The target is a BadM/Rrf2 family transcriptional regulator from Opitutae.

Target sequence: MELTSFTDYSLRVLIYLTHDRERLSSIDELAEFYGLSRHHVAKIVKRLADLGYLETLRGKNGGLRLGAEPESINIAEVIKGTEPHFNLVECMGGASDTACMIDGHCKLKGALAVARSHFFKHLAEYSLADVALTEDSSRAVGLDV

Starting minibinder: GLSPGGRAAARRRLARELQPMLERHKARTREAAALPTKEERKERLYALAREFRRELARRADDEELMQRFLKEFMTYFMGVLQRVEAQ

A model of the two together, with the target as the first chain:
Amino acid sequence: MELTSFTDYSLRVLIYLTHDRERLSSIDELAEFYGLSRHHVAKIVKRLADLGYLETLRGKNGGLRLGAEPESINIAEVIKGTEPHFNLVECMGGASDTACMIDGHCKLKGALAVARSHFFKHLAEYSLADVALTEDSSRAVGLDV
Amino acid sequence: GLSPGGRAAARRRLARELQPMLERHKARTREAAALPTKEERKERLYALAREFRRELARRADDEELMQRFLKEFMTYFMGVLQRVEAQ
């Protein structure tokens, strides 16, 4: 079981942006750092900006930076905003009539829903600040601090 | 566009072109570790991580190859940096 690549790099983009909160970054800079295509990074940046986590500034001196304090950015909420769904099994897919041979009698679905709830409850204890790189770690991975 | 066989061949060709660049940056990393003072060693090493990423991004537009080469370089680089920090 893995988070999607989109959610994974959404979190990593936010972590990157904590190392120098006042400087404007660029899509090219993020793509260069993480070895991602510019298209992939652009989609991530758009989603994070739509969610209110990034500030984007237009113009030739523009760019992007965190749009909220790292302490106020909740890790569980970021994951909820970037994952397409949290269906652990097919029958958790919502109102559609996805057939399950034991639907209406399935205790497994209930157990998985509880486990998913615990996953988010635990991650809700963490902010971006709690997972941010230290100054020494930032230097070691090649960031200017 | 390119068939699956054509894309695989193009990827292999690009990987062969990137290999000398990887080896040069590993060599630069070793040279940095031989500088006279710990501060000089660390300063040069930090700059090399940025230089490698920049050069890789200029040469490759294939995300899978970029991730592969970045992982290989950073694994080597972190080993060297750790030894320098322990001195």

Every structure here is a computed model, and every effect on binding is a prediction that no experiment has tested.

What happens when the binder takes R53F and E63A together? R53 hydrogen-bonds to the backbone of the target's F33 and V141, while E63 rests against the target's L36 and hydrogen-bonds to its H40 and S37 backbone. The candidate scores below the starting design, which remains the incumbent. No reliable binding pose emerges, plausibly because neither new side chain can make those hydrogen bonds.

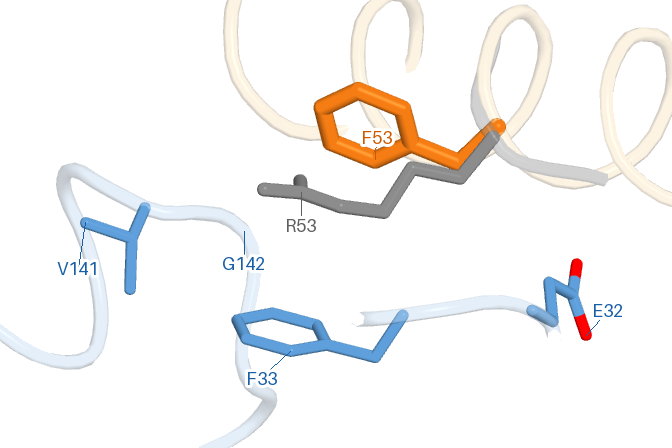
R53F overlaid on the earlier pose, with the old side chain gray, the new one orange, and target residues E32, F33, V141 and G142 blue. Here and below, any dashes link polar atoms that lie close in one sampled model; a bond that most other predictions lack is treated as absent in the text.

How do two lysines fare, with E63K at the target's S37 and H40, and L70K replacing a leucine that lies against the target's Y34? The modelled interface deteriorates, and the binder's placement becomes uncertain. One mutation removes a hydrogen-bond acceptor and the other puts charge into a hydrophobic contact, so either could be responsible.

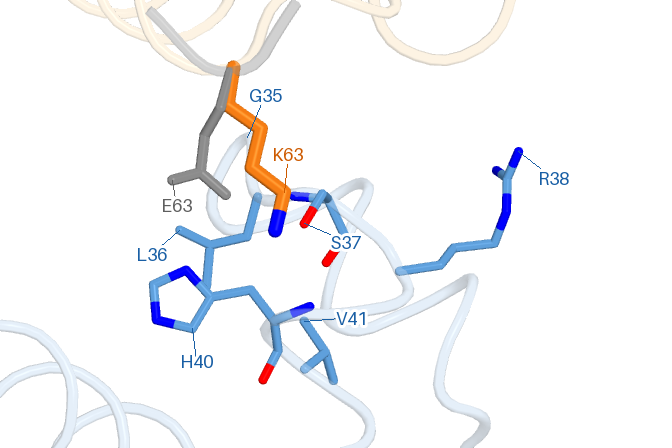
E63K overlaid on the earlier pose, near target residues L36, S37, R38 and H40.

What about Y46W, which enlarges a ring on the binder's second helix that touches the target's R139 and A140? This candidate scores below the incumbent. With no dependable pose to inspect, we can only infer that tryptophan's size or shape suits the site less well.

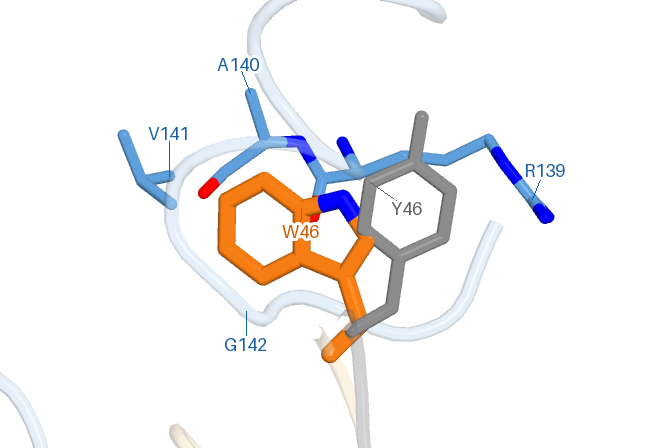
Y46W overlaid on the earlier pose, beside target residues R139 through G142.

Does the combination of R53K, A57S and E63A help? R53 bonds to the target's backbone at F33 and V141, A57 touches its E32, and E63 bonds to its S37 and H40. The modelled interface deteriorates, leaving no clear docking position. Lysine keeps arginine's charge but lacks its branched set of hydrogen-bond donors, which may matter, though losing E63 could equally explain the result.

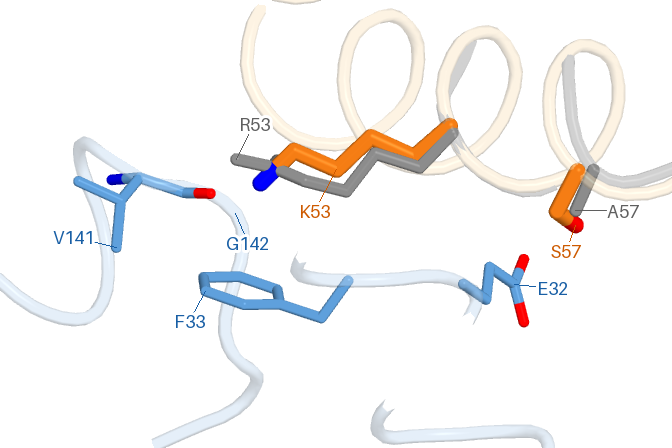
R53K and A57S overlaid on the earlier pose, with target residues E32, F33, V141 and G142.

What follows from A57L, L70M and M78K, at positions that touch the target's E32, Y34 and A140, respectively? The candidate scores below the incumbent and cannot be placed with confidence. Crowding at position 57 or a charge beside the target's nonpolar A140 are possible causes, but the mutations cannot be separated.

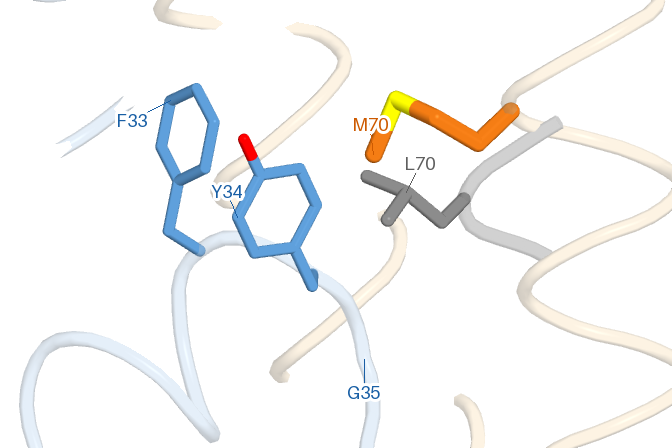
L70M beside target residues F33, Y34 and G35.

Is there anything to gain from A49L, where the binder's alanine only grazes the target's V141 and G142? The modelled interface deteriorates. No trustworthy pose results, and one reading is that the gap beside this alanine does not comfortably take a leucine.

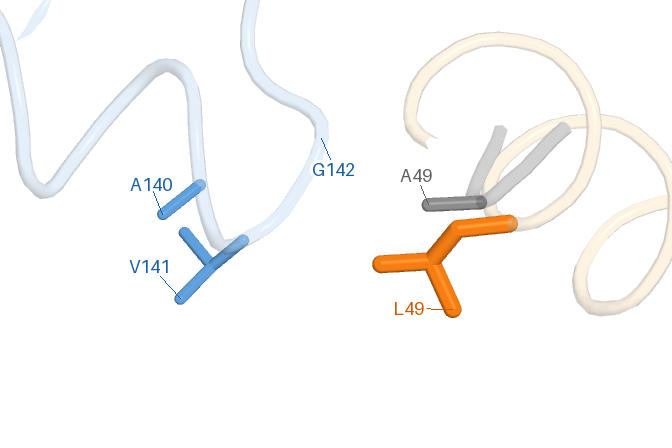
A49L beside target residues A140, V141 and G142.

How does the binder respond to E31A, M66R and E85K? M66 lies against the target's G35 and L36, while neither glutamate has a lasting target contact. The candidate scores above the incumbent and replaces it, carrying all three mutations forward.

R66 keeps the G35 contact and hydrogen-bonds to the backbone of the target's L36. K85 forms a salt bridge with the target's D136, which also gains a hydrogen bond from the binder's Y46. Arginine suits an exposed backbone carbonyl and lysine an acidic neighbour, so both are plausible contributors, though neither is tested alone.

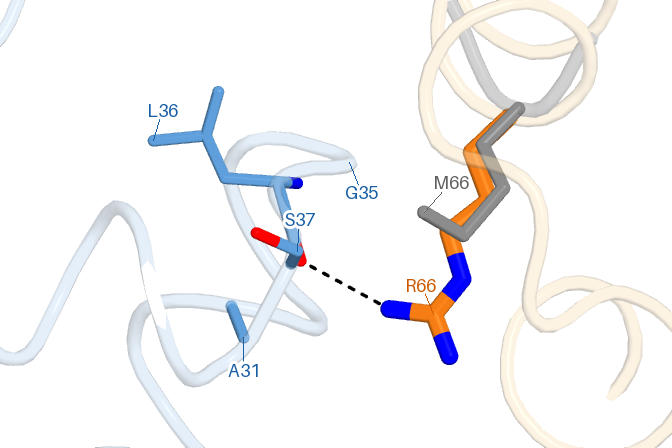
M66R with target residues A31, G35, L36 and S37.

Does K26Q matter, at a position on the binder's first helix with no persistent target contact? The candidate scores about level with the incumbent, and the mutation is not kept. Glutamine does not engage the target either, which probably explains the indifference.

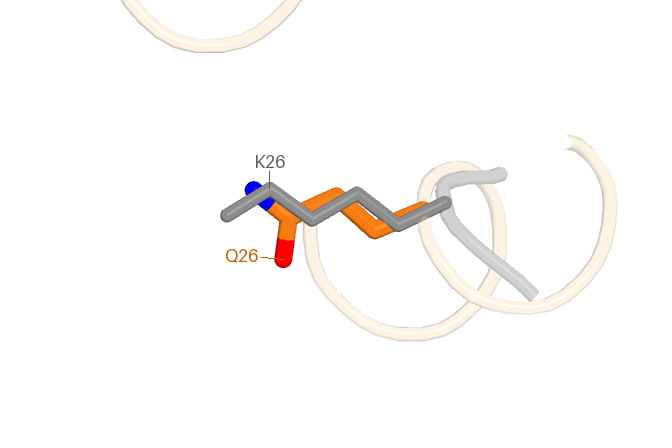
K26Q, with no target residue near enough to draw.

What do Y46H and R50Q do together? Y46 touches the target's R139 and A140 and bonds to its D136, while R50 meets its G142 and forms a salt bridge with its D144. The modelled interface deteriorates sharply, and no convincing pose remains. Neutral glutamine cannot keep a salt bridge, and histidine may fall short of where tyrosine reaches.

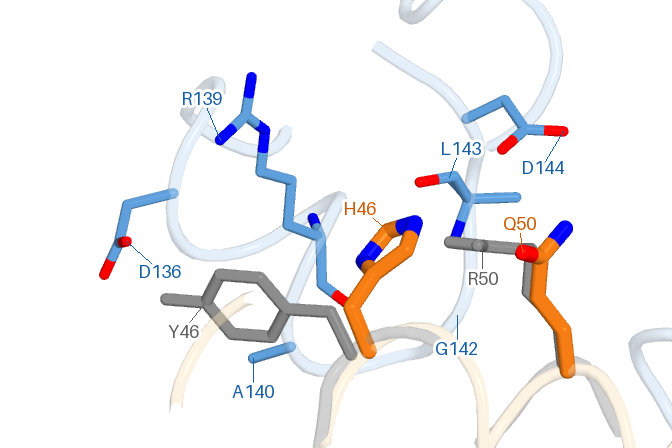
Y46H and R50Q overlaid on the earlier pose, with target residues including D136, R139, A140 and D144.

Where do L70Y, F77M and K85N lead? L70 sits against the target's Y34, F77 brushes its A140, and K85 pairs with its D136. This candidate scores far below the incumbent, with its placement unresolved. Losing the charge pair may contribute, as may reshaping two hydrophobic side chains on the binder's third helix.

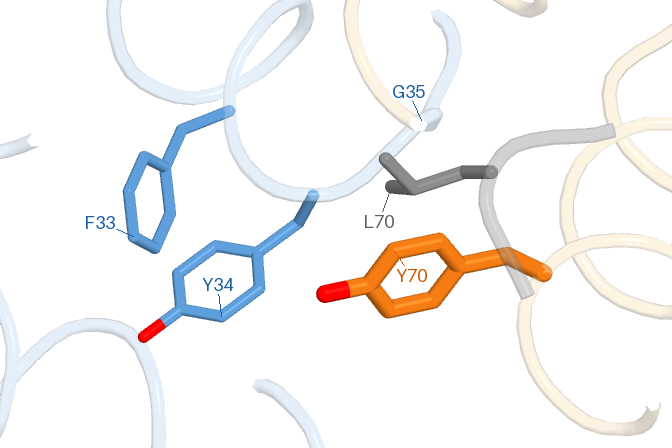
L70Y beside target residues F33, Y34 and G35.

How does A49L fare on the current incumbent, whose alanine lightly touches the target's A140, V141 and G142? It scores below the incumbent again. This time the binder adopts a different pose, with L49 just skimming the target's E71 and S127. The move suggests that leucine makes the original arrangement less favorable.

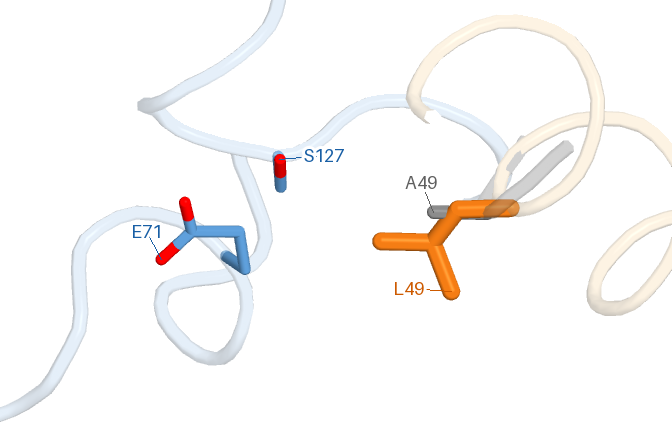
A49L with the old binder overlaid on the new pose, near target residues E71 and S127.

What is the effect of F77Y, which adds a hydroxyl to a ring in faint contact with the target's A140? The modelled interface improves greatly, and this candidate becomes the incumbent. Y77 hydrogen-bonds to the backbone of A140, and the binder's neighbouring M78 gains contact with the target's V141. As the only mutation, F77Y earns the credit. The likely reason is that it reaches a backbone partner while preserving the ring already in place.

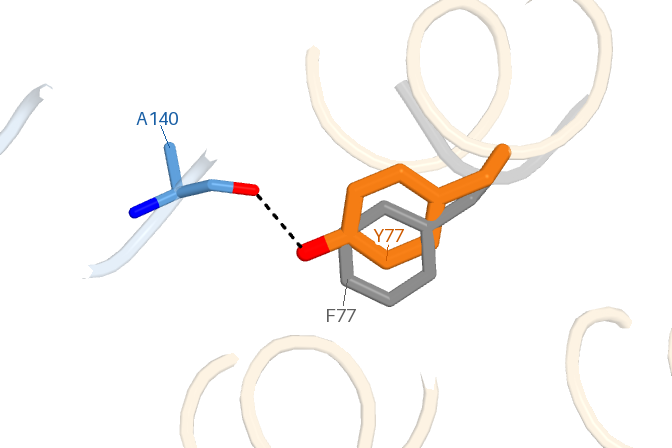
F77Y beside target residue A140.

What comes of pairing R50Q with E63P? R50 holds the salt bridge to the target's D144, and E63 nestles against its L36, S37 and H40, hydrogen-bonding to the latter two. The candidate scores far below the incumbent and has no reliable pose. Both mutations remove charged groups that engage the target, and proline may also disturb the binder's third helix.

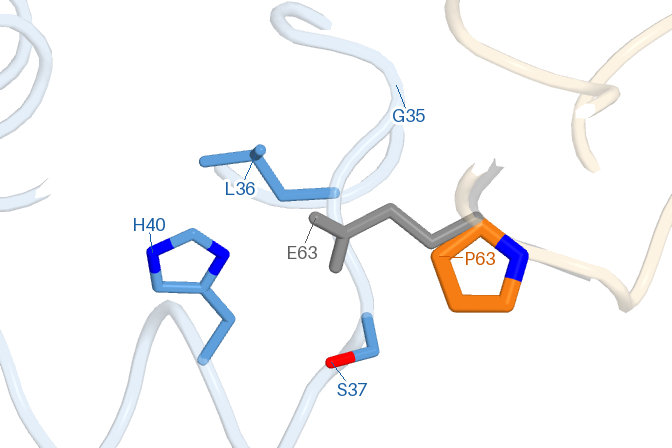
E63P overlaid on the earlier pose, with target residues G35, L36, S37 and H40.

And A49L with E63S and K71R? A49 skims the target's A140 through G142, E63 bonds to its S37 and H40, and K71 has no stable target partner. The modelled interface deteriorates severely.

L49 does settle against the target's V141 and G142, while R71 stays unengaged. S63 still touches the target's L36 and S37 but makes none of glutamate's hydrogen bonds, and the binder's Q67 loses its bond to the target's G35 backbone. Serine is probably too short for this network, and the added leucine contact does not appear to compensate.

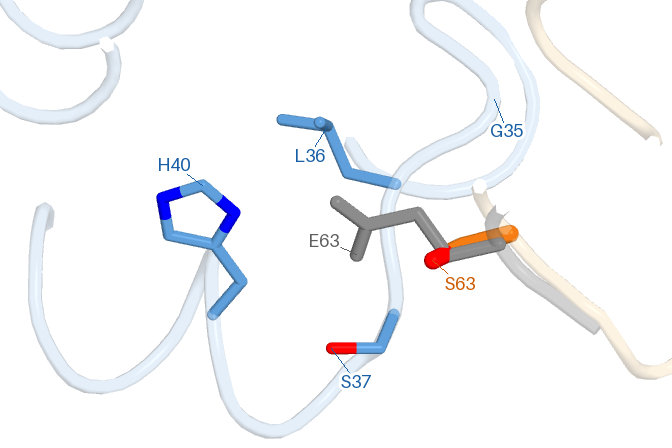
E63S with target residues G35, L36, S37 and H40.

How do A49V, R66Q and L81A play out? A49 sits at the edge of the target's A140 through G142, R66 bonds to its L36 backbone, and L81 leans on its A140. The candidate scores far below the incumbent, with no well-defined docking position. Valine's branching is less suited to a helix, glutamine has less reach than arginine, and alanine offers less surface than leucine, so any of them might contribute.

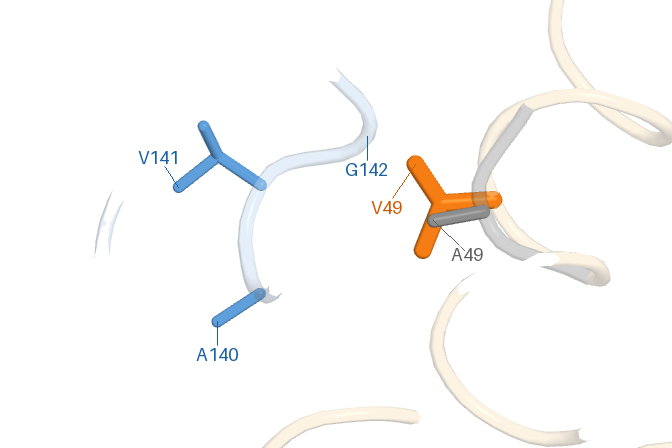
A49V overlaid on the earlier pose, beside target residues A140, V141 and G142.

What about P20R and K42L, on the binder's first and second helices, where neither residue consistently touches the target? The modelled interface improves, and both mutations pass into a new incumbent. The new side chains also stay out of the interface, although the binder's M78 picks up contact with the target's A140. The contacts do not really explain the gain. Replacing a helical proline might steady the fold, but that mutation is not isolated.

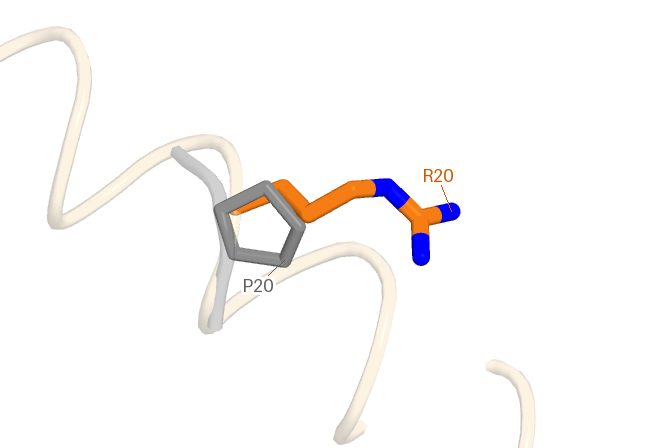
P20R, with no target residue near enough to draw.

That candidate is the best overall. It carries P20R, E31A, K42L, M66R, F77Y and E85K, scores far above the starting design, and has a confidently predicted interface.

Final sequence: GLSPGGRAAARRRLARELQRMLERHKARTRAAAALPTKEERLERLYALAREFRRELARRADDEELRQRFLKEFMTYYMGVLQRVKAQ

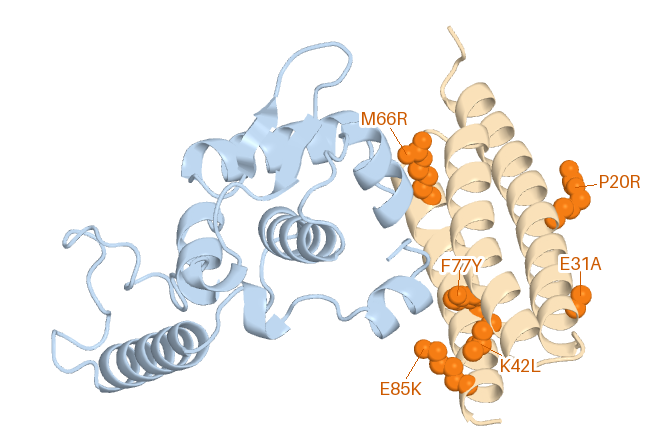
The final complex, with the target pale blue, the binder pale orange, and side chains that differ from the start as orange spheres.

The predictions favor a binder whose second and third helices offer hydrogen bonds to the target's backbone. Arginine at 53 spans the target's F33 and V141, arginine at 66 reaches its L36, and glutamine at 67 bonds to its Y34 and G35 backbone as well as to its Y9. Glutamate at 63 serves the target's S37 and H40. Tyrosine at 77, bonded to the target's A140 backbone, gives the clearest gain from a single mutation.

Around these, the models favor positive side chains facing acidic ones, with R50 at the target's D144 and K85 at its D136. Aromatic and hydrophobic residues supply close packing: Y46, M78 and L81 gather around the target's A140, and L70 meets its Y34. The binder's R54 and small A57 lie against the target's E32.

The predictions argue against leucine at binder position 49 and tryptophan at 46, each unfavorable on its own. Every candidate that replaces the binder's R50, R53, E63 or L70 also scores below its incumbent, though always alongside other mutations, so keeping those residues is the cautious choice.